An arginine on the sensory rhodopsin transducer from Thermaceae draws much of a nanobody's CDR3 loop around itself, lying against a tyrosine and hydrogen-bonding to the loop's backbone. The transducer is the target here, and the nanobody is the binder.

Target sequence: MAETSTKSGAQTWFVPDGYLPARGPEGTYVGHDCVCLLNTTSQEARIWLDIYFEDQDPVEGLEVRLLPKRCLHLRMDKPEMLGGFEMPREVPYALRVRSSVPIVVQYSRLDVTQANMAFLSVMGFPQDEG

Starting nanobody: QVQLQESGGGLVQPGGSLRLSCAASGSSITKYYMGWYRQDPGKGRELVALIYAGVFITYAGSVKGRFTISRDNAKNTVYLEMSSLKPEDTAVYYCNAEKYSYFGDSKHFWGQGTQVTVSS

Backbone model:
């Protein structure tokens, strides 16, 4: 019996509603957003983030590596995780996430500028490559 | 709290190699994201290399292909292998342990630094 290849996830994902909120009041929680990446394969995932803005040219090809059978919660307020790129706060953006192997992508945002706080989490939109 | 001690710095000629070591005590390095930073004369500290939870490795563009970060959990030690050294690599190199915060700011613990000088 031949082994069939099992695909988990996709190699290209989109998150159209990116937004790094203001830090908010001093406290335990800090306003941020996060790209969550999951590599269930036996190979290293080479991942590229392409950041698109409403009124300026995109920043493309920010590289992240994710070892086999691992996850990463990539905080967008950490320039060291973005090749030194500092994501501007309070500026709408969108993401295209490309990968050398199939991965799964989730986006989350925590806004603590108001006492009742706002949190969202959404799966990225996968591009079916056939 | 984790305490970090760097070693292995020194004077080396351009094109040479060094290996920096960061010995940790008081806590296991497996509880931290570990990194190397450097401080150029007249500038602030800049990231050189990060190893996250033993599963991710990233490098500053200026050192890619020349520097390698690694960790040995059994020895509670992080390394930076530096090759093809250039005069612009001259700096004090610092080991950093980052306690990740899921919703807040991370806490960073620093070593005292080790001097690397690359000159003819």
């Amino acid at each position: 019996m031949a082994e069939t290849s099992t695909k988990s996830g996709a190699q290209t994902w989109f998150v159209p509603d990116g937004y790094l909120p203001a830090r908010g009041p001093e406290g335990t929680y800090v306003g941020h957003d996060c790209v969550c990446l999951l590599n269930t394969t036996s190979q290293e995932a080479r991942i590229w983030l392409d950041i698109y803005f409403e009124d300026q040219d995109p920043v493309e090809g920010l590289e992240v590596r994710l070892l086999p059978k691992r996850c990463l919660h990539l905080r967008m307020d950490k320039p060291e995780m973005l090749g030194g790129f500092e994501m501007p706060r309070e500026v709408p953006y969108a993401l295209r996430v490309r990968s050398s192997v199939p991965i799964v992508v989730q986006y989350s945002r925590l806004d603590v500028t108001q006492a009742n706080m706002a949190f969202l989490s959404v799966m990225g939109f996968p591009q079916d490559e056939g | 709290q984790v305490q970090l001690q760097e070693s292995g710095g020194g004077l080396v000629q351009p094109g040479g190699s060094l290996r920096l070591s960061c010995a940790a005590s008081g806590s296991s390095i497996t509880k931290y994201y570990m990194g190397w930073y450097r401080q150029d004369p007249g500038k602030g500290r800049e990231l050189v290399a990060l190893i996250y939870a033993g599963v991710f490795i990233t490098y500053a563009g200026s050192v890619k292909g020349r520097f390698t970060i690694s960790r040995d959990n059994a020895k509670n030690t992080v390394y930076l292998e530096m090759s093809s050294l250039k005069p612009e690599d001259t700096a004090v190199y610092y080991c950093n342990a980052e306690k990740y915060s899921y919703f807040g700011d991370s806490k960073h613990f620093w070593g005292q630094g080790t001097q690397v000088t690359v000159s003819s």

All structures are computed, and the effect of each substitution is inferred from the predicted interface rather than measured. Numbering runs sequentially along each chain and follows no antibody scheme.

The arginine is target Arg75. Nearby, binder Glu98 and Asp105 form salt bridges with target Lys78 and Arg23, respectively, while CDR2 rests against a surface that includes target Arg65, Leu67, Leu72 and Met81. Each variant is compared with the baseline, the best design up to that point.

Lys99Glu, in CDR3, is favored by the calculation. Neither side chain holds a steady contact with the target, but binder Leu47, in the framework, now meets target Gly83, and binder Leu50 and Phe56 reach target Met81. The charge reversal may act indirectly, through overall electrostatics or the seating of the loop. Glu99 is carried forward.

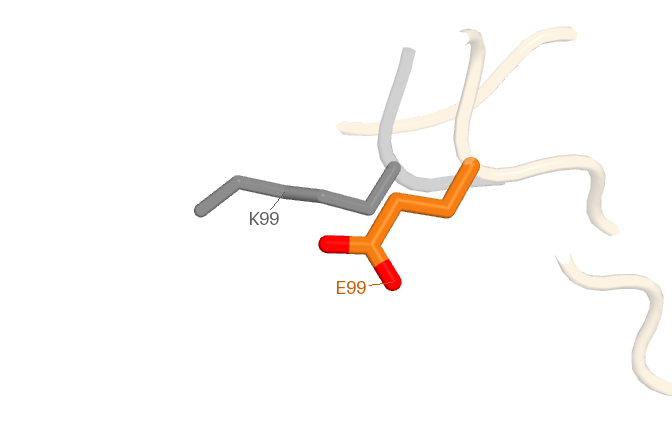
Lys99Glu is shown with the old side chain gray and the new one orange; target residues, blue in the close-ups, are too distant to appear here. Throughout, dashed lines are the polar contacts of just the one model drawn; the description keeps to bonds found in a majority of the models.

Combining Val55Ile and Ile57Met in CDR2 with Phe103Tyr in CDR3 leaves the prediction about level, so the baseline stands. Tyr103 preserves the contact with target Tyr29 and the backbone hydrogen bond to Val30, and also reaches target His32. Binder positions 55 and 57 lose their backbone bonds to target Leu67 and Arg65. Gains and losses may cancel.

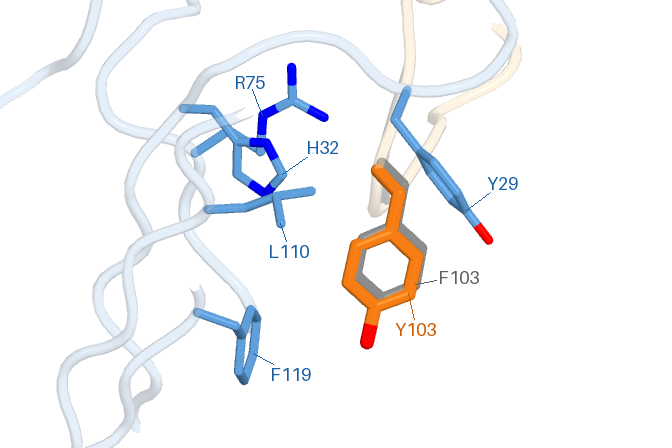
Phe103Tyr is shown with target Tyr29, His32, Arg75, Leu110 and Phe119.

The predicted effect of Leu50His in CDR2, with Tyr102Gln and Ser106Glu in CDR3, is strongly negative. In the baseline, Leu50 lies against target Glu80 and Met81, Tyr102 against target His73, and Ser106 hydrogen-bonds to target Lys78. The variant cannot be placed reliably on the target, so its contacts offer no explanation, and no single substitution can be blamed.

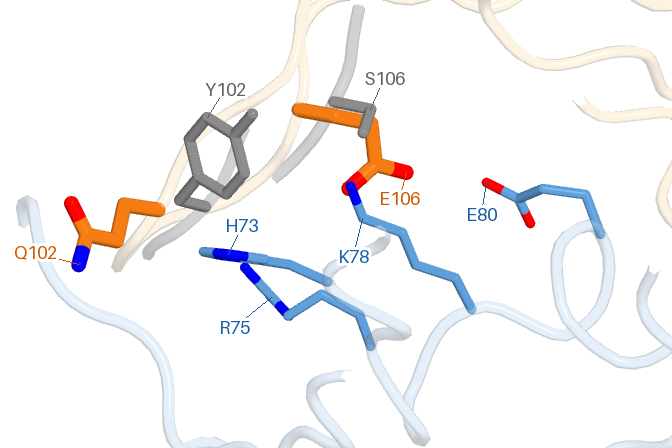
Tyr102Gln and Ser106Glu appear with target His73, Arg75, Lys78 and Glu80.

Val55Ile alone is essentially neutral and is not kept. The longer side chain still touches target Arg70 and now leans on Leu67, but the backbone hydrogen bond to that leucine disappears. Added nonpolar contact seems to be traded for main-chain pairing.

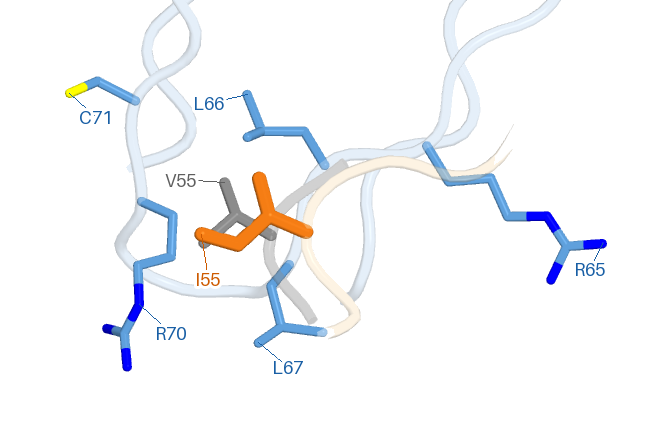
Val55Ile is shown beside target Arg65, Leu66, Leu67 and Arg70.

The calculation disfavors Thr58Glu in CDR2 together with Tyr100Glu and Tyr102His in CDR3. Glu58 loses the threonine's hydrogen bond to the backbone of target Glu63, and His102 only grazes target His32 and Arg75. Tyr100 bonds to the backbone of target His73 and lies against Arg75, Lys78 and Met81, whereas Glu100 holds no steady contact. Placing an acid near basic residues does not guarantee a salt bridge.

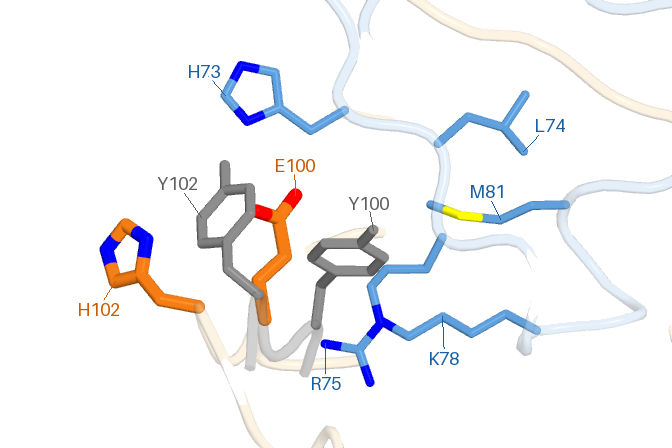
Tyr100Glu and Tyr102His are drawn with target His73, Arg75, Lys78 and Met81.

Asp105Leu, in CDR3, has a large negative predicted effect. Leucine is similar to aspartate in shape but has no charge with which to pair with target Arg23, and no dependable binding arrangement emerges. Because this is the only substitution, it suggests that the salt bridge, or the loop shape that aspartate supports, helps position the nanobody.

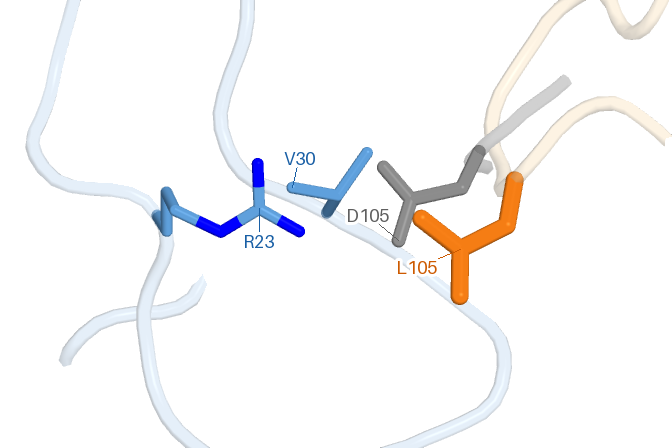
Asp105Leu is shown with target Arg23 and Val30.

Tyr100Phe is disfavored. The ring still lies against target Arg75, Lys78 and Met81, but removing the hydroxyl removes the hydrogen bond to the backbone of target His73. Farther away, binder Ile57 loses its backbone bond to target Arg65, and binder Leu47 and Leu50 part from target Gly83 and Met81. A ring here may fit well only when its polar tip secures it.

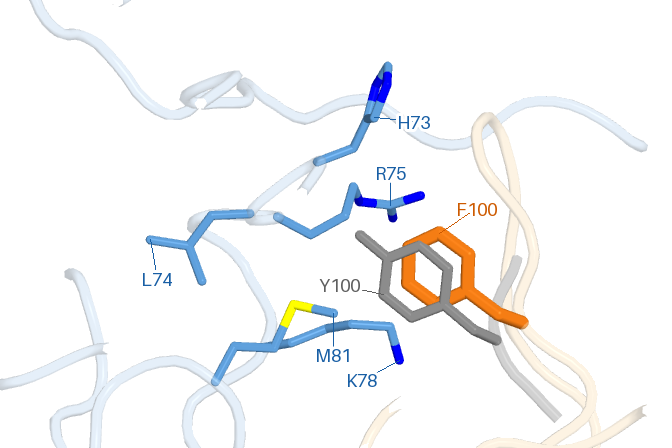
Tyr100Phe appears among target His73, Leu74, Arg75, Lys78 and Met81.

For Tyr33Arg, in CDR1, the predicted effect is negative. Both residues touch target Met81, but a charged side chain is probably a poorer neighbor for methionine than an aromatic ring. Binder Leu47 and Leu50 again lose target Gly83 and Met81, and binder Thr58 gives up its bond to target Glu63.

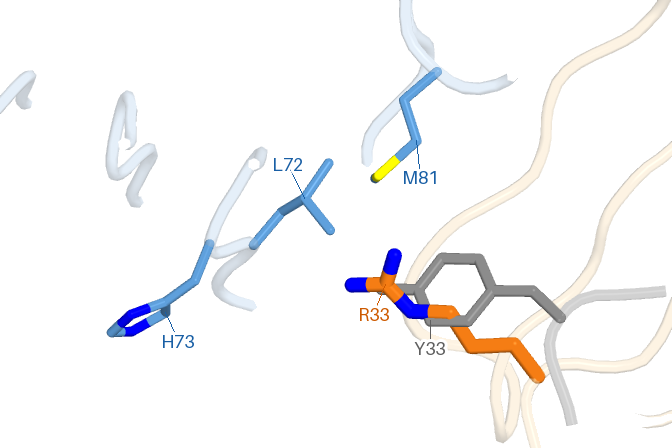
Tyr33Arg is shown with target Leu72, His73 and Met81.

Ile57Gly is disfavored by the calculation. Isoleucine both rests against target Arg65 and pairs with its backbone, and glycine does neither. The backbone bond to target Leu67 also shifts from binder Val55 to Gly54. Glycine can form the same main-chain bonds as any residue, so its flexibility may be what unsettles this stretch of CDR2.

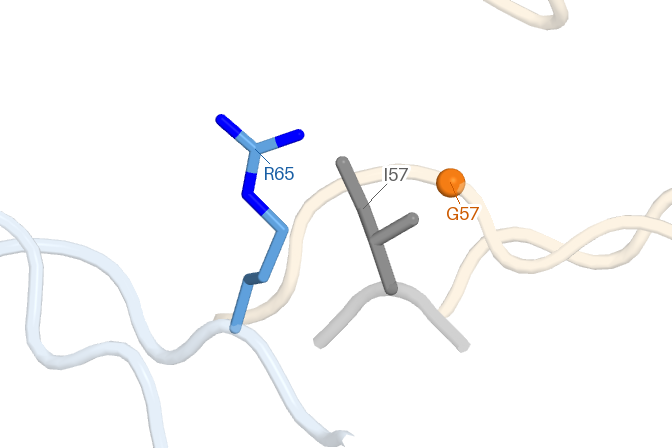
Ile57Gly is drawn beside target Arg65.

A variant carrying Tyr33Ile, Ile57Asp and Ser106Glu has a negative predicted effect. Ile33 only brushes target Met81. Asp57, despite its complementary charge, forms no salt bridge with target Arg65 and loses the backbone bond. Glu106 exchanges the serine's hydrogen bond to target Lys78 for a potentially repulsive approach to target Glu80. Any of these could contribute.

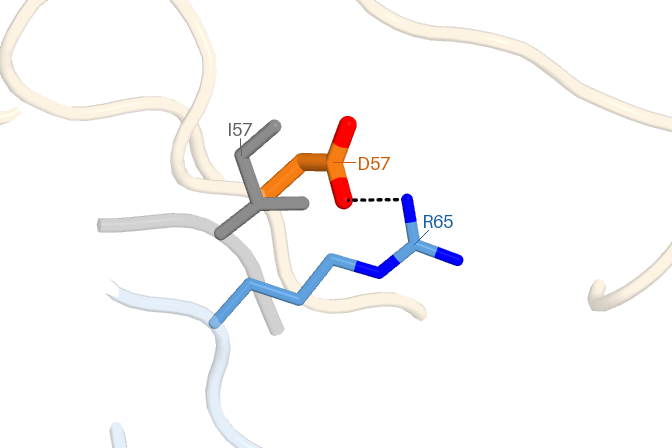
Ile57Asp is shown next to target Arg65.

Phe56Gly in CDR2, with Phe103Trp and Ser106Asp in CDR3, is disfavored. Gly56 vacates the hydrophobic patch of target Val64, Leu72 and Met81, which binder Tyr52 partly takes over. Trp103 extends to target Leu110 and Phe119, and Asp106 forms a salt bridge with target Lys78, although close to the like charge of target Glu80. These gains apparently fail to offset the missing ring and the hydrogen bonds lost by binder Thr58 and Tyr100.

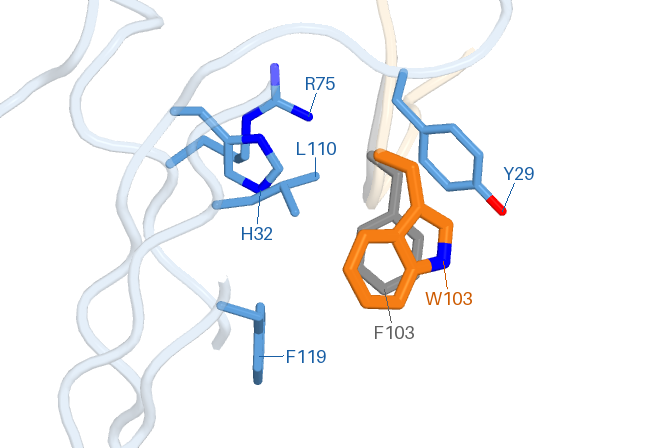
Phe103Trp appears with target Tyr29, His32, Leu110 and Phe119.

Tyr100Gly makes little difference to the prediction, and the baseline keeps its tyrosine. Glycine gives up the ring's contacts and the bond to target His73, retaining only a faint touch on target Lys78, while binder Phe103 gains target Leu110. The contacts do not explain why this is tolerated when phenylalanine is not. Perhaps a flexible loop can adjust in a way that one carrying an unanchored ring cannot.

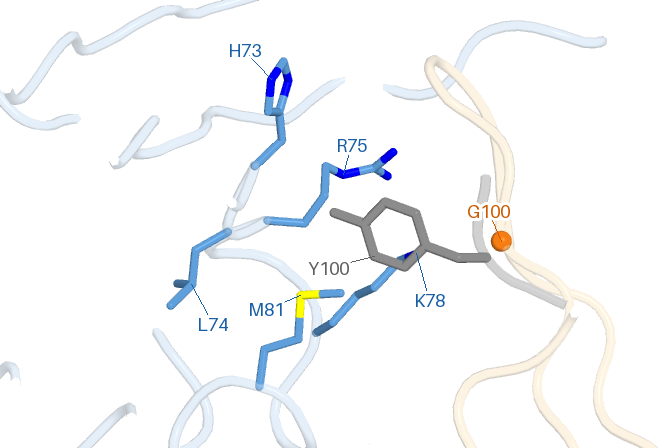
Tyr100Gly is shown with target His73, Arg75, Lys78 and Met81.

The calculation favors Tyr52Lys, Gly54Tyr and Ile57Met together, all in CDR2. Gly54 only skims target Leu67, whereas Tyr54 makes a backbone hydrogen bond to target Arg70, which binder Val55 no longer touches. Met57 retains the backbone pairing with target Arg65 without the isoleucine's packing, and binder position 52 has no steady contact before or after. Replacing glycine may steady the loop, but no variant isolates that effect. All three substitutions join Glu99 in the baseline.

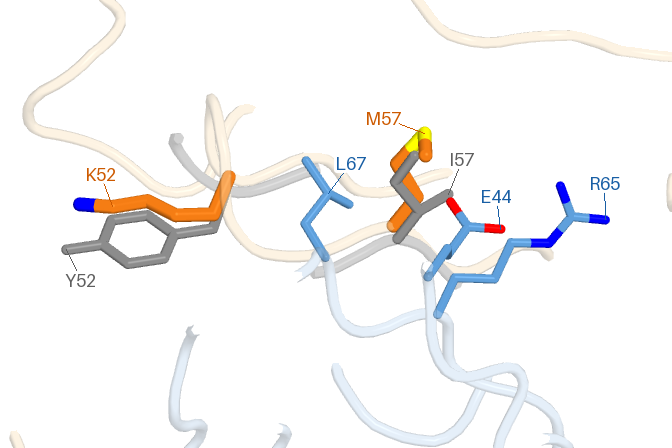
Ile57Met and Tyr52Lys are drawn with target Glu44, Arg65 and Leu67.

Val55Glu, Phe56Leu and Tyr59Arg, also in CDR2, are strongly disfavored as a set. Glu55 meets target Leu66 but loses the backbone bond to Leu67, and binder Tyr54 loses its bond to target Arg70. Leu56 still touches target Val64 and Leu72 but falls short of Met81. Arg59 replaces a glancing contact with target Gly83 by a positive charge near target Arg65. Pairing, packing and electrostatics may all suffer.

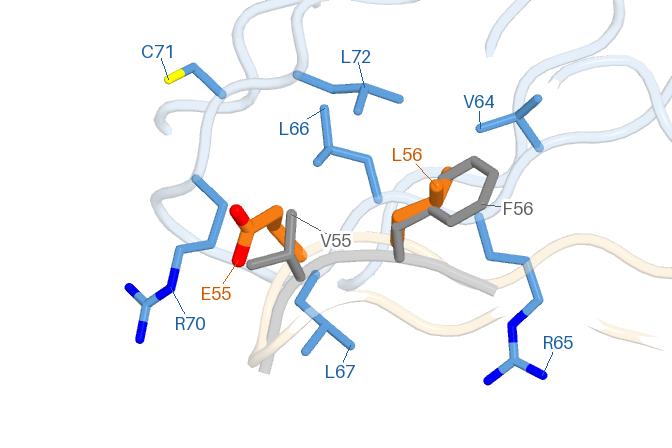
Phe56Leu and Val55Glu appear with target Val64, Arg65, Leu66, Leu67, Arg70 and Leu72.

On its own, Phe56Tyr has a strongly negative predicted effect. The ring keeps target Leu72 and Met81 but loses Val64. Binder Thr58 also parts from target Glu63 and Val64, and binder Tyr54 loses its bond to target Arg70. A hydroxyl is costly to bury without a partner, and accommodating it on this nonpolar patch probably displaces the neighboring residues of CDR2.

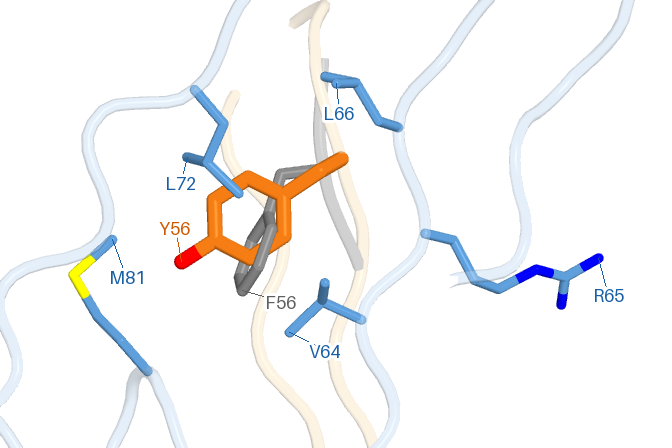
Phe56Tyr is shown among target Val64, Arg65, Leu66, Leu72 and Met81.

Leu50Trp is heavily disfavored by the calculation. Tryptophan touches target Glu80 and Met81 just as leucine does, so the losses lie elsewhere. Binder Tyr33 leaves target Met81, and binder Tyr54 and Val55 lose their backbone bonds to target Arg70 and Leu67. The bulky indole may wedge the surfaces apart.

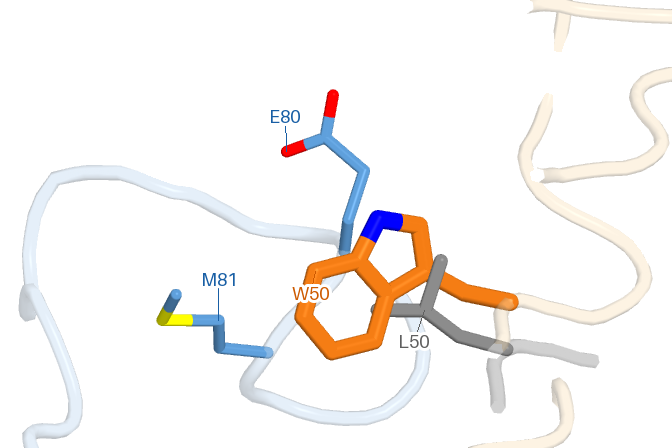
Leu50Trp is drawn with target Glu80 and Met81.

With Val55Asp in CDR2 and Tyr102His and His108Tyr in CDR3, the predicted effect is large and negative. His102 preserves the backbone bonds to target His32 and Arg75 and the contact with target His73, while Tyr108 turns a marginal contact with target Glu80 into a hydrogen bond. Asp55, however, loses the backbone pairing with target Leu67, and binder Thr58 slips off target Val64. The resemblance to Val55Glu casts suspicion on an acid at this position, although neither acid is tested alone.

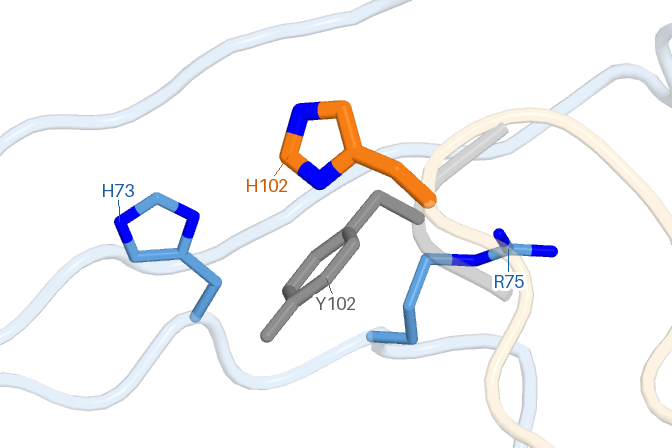
Tyr102His is shown beside target His73 and Arg75.

The calculation strongly disfavors Phe56Tyr combined with Ser101Phe and Phe103Val in CDR3. In the baseline, the backbone of Ser101 bonds to target Arg75, and Phe103 rests on target Tyr29 while pairing with Val30. The variant has no trustworthy placement from which to read new contacts. Since Phe56Tyr alone carries a large predicted penalty, little can be concluded about the other two substitutions.

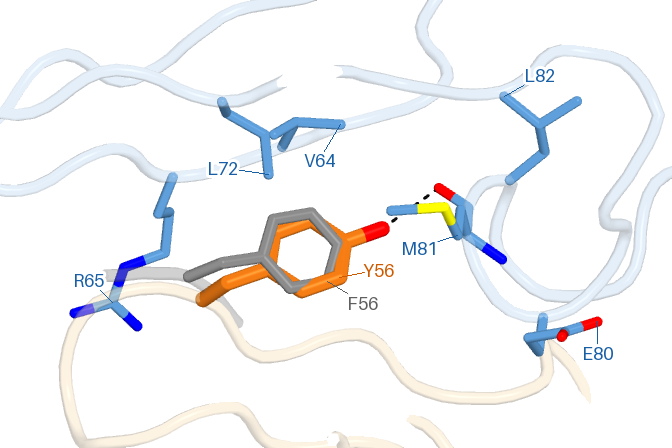
Phe56Tyr appears with target Val64, Arg65, Leu72, Glu80, Met81 and Leu82.

The best design overall carries Tyr52Lys, Gly54Tyr, Ile57Met and Lys99Glu. The calculation strongly favors it over the starting nanobody, although confidence in its predicted interface is only moderate.

Final nanobody: QVQLQESGGGLVQPGGSLRLSCAASGSSITKYYMGWYRQDPGKGRELVALIKAYVFMTYAGSVKGRFTISRDNAKNTVYLEMSSLKPEDTAVYYCNAEEYSYFGDSKHFWGQGTQVTVSS

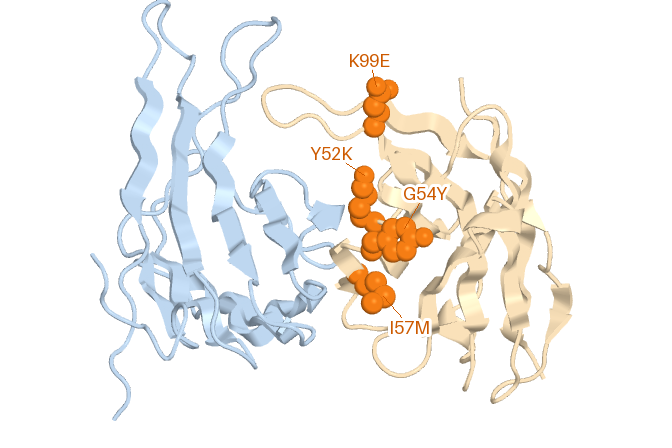
The final complex is shown with the target pale blue, the binder pale orange and the side chains that differ from the start as orange spheres.

Against this target, the predictions favor a binder whose CDR2 runs along the exposed main chain, with binder positions 55, 57 and 58 hydrogen-bonding to the backbone of target Leu67, Arg65 and Glu63. Valine or isoleucine suits position 55, and isoleucine or methionine suits position 57. Binder Phe56 covers target Val64, Leu72 and Met81, while binder Leu50 and Tyr33 close in on the same methionine, so this patch appears to want a plain aromatic ring with neighbors of the existing size and character. Binder Lys52 and Tyr54 are supported only as a group with Met57, and Glu99 helps without a steady contact of its own.

In CDR3, the predictions favor keeping Asp105 opposite target Arg23. The preferred design also holds target Lys78 with binder Glu98 and Ser106, sets an aromatic residue at position 103 against target Tyr29, and presents its loop backbone to target Arg75. Binder position 100 accepts tyrosine or glycine better than phenylalanine.

The clearest substitutions to avoid in the binder are tyrosine at 56, tryptophan at 50 and leucine at 105, followed by arginine at 33 and glycine at 57. Acids at 55, 57, 58, 100 and 106 appear only in disfavored combinations and warrant caution on that weaker evidence. Throughout, a new contact seldom improves the prediction when it comes at the expense of CDR2's backbone pairing or the packing around target Met81.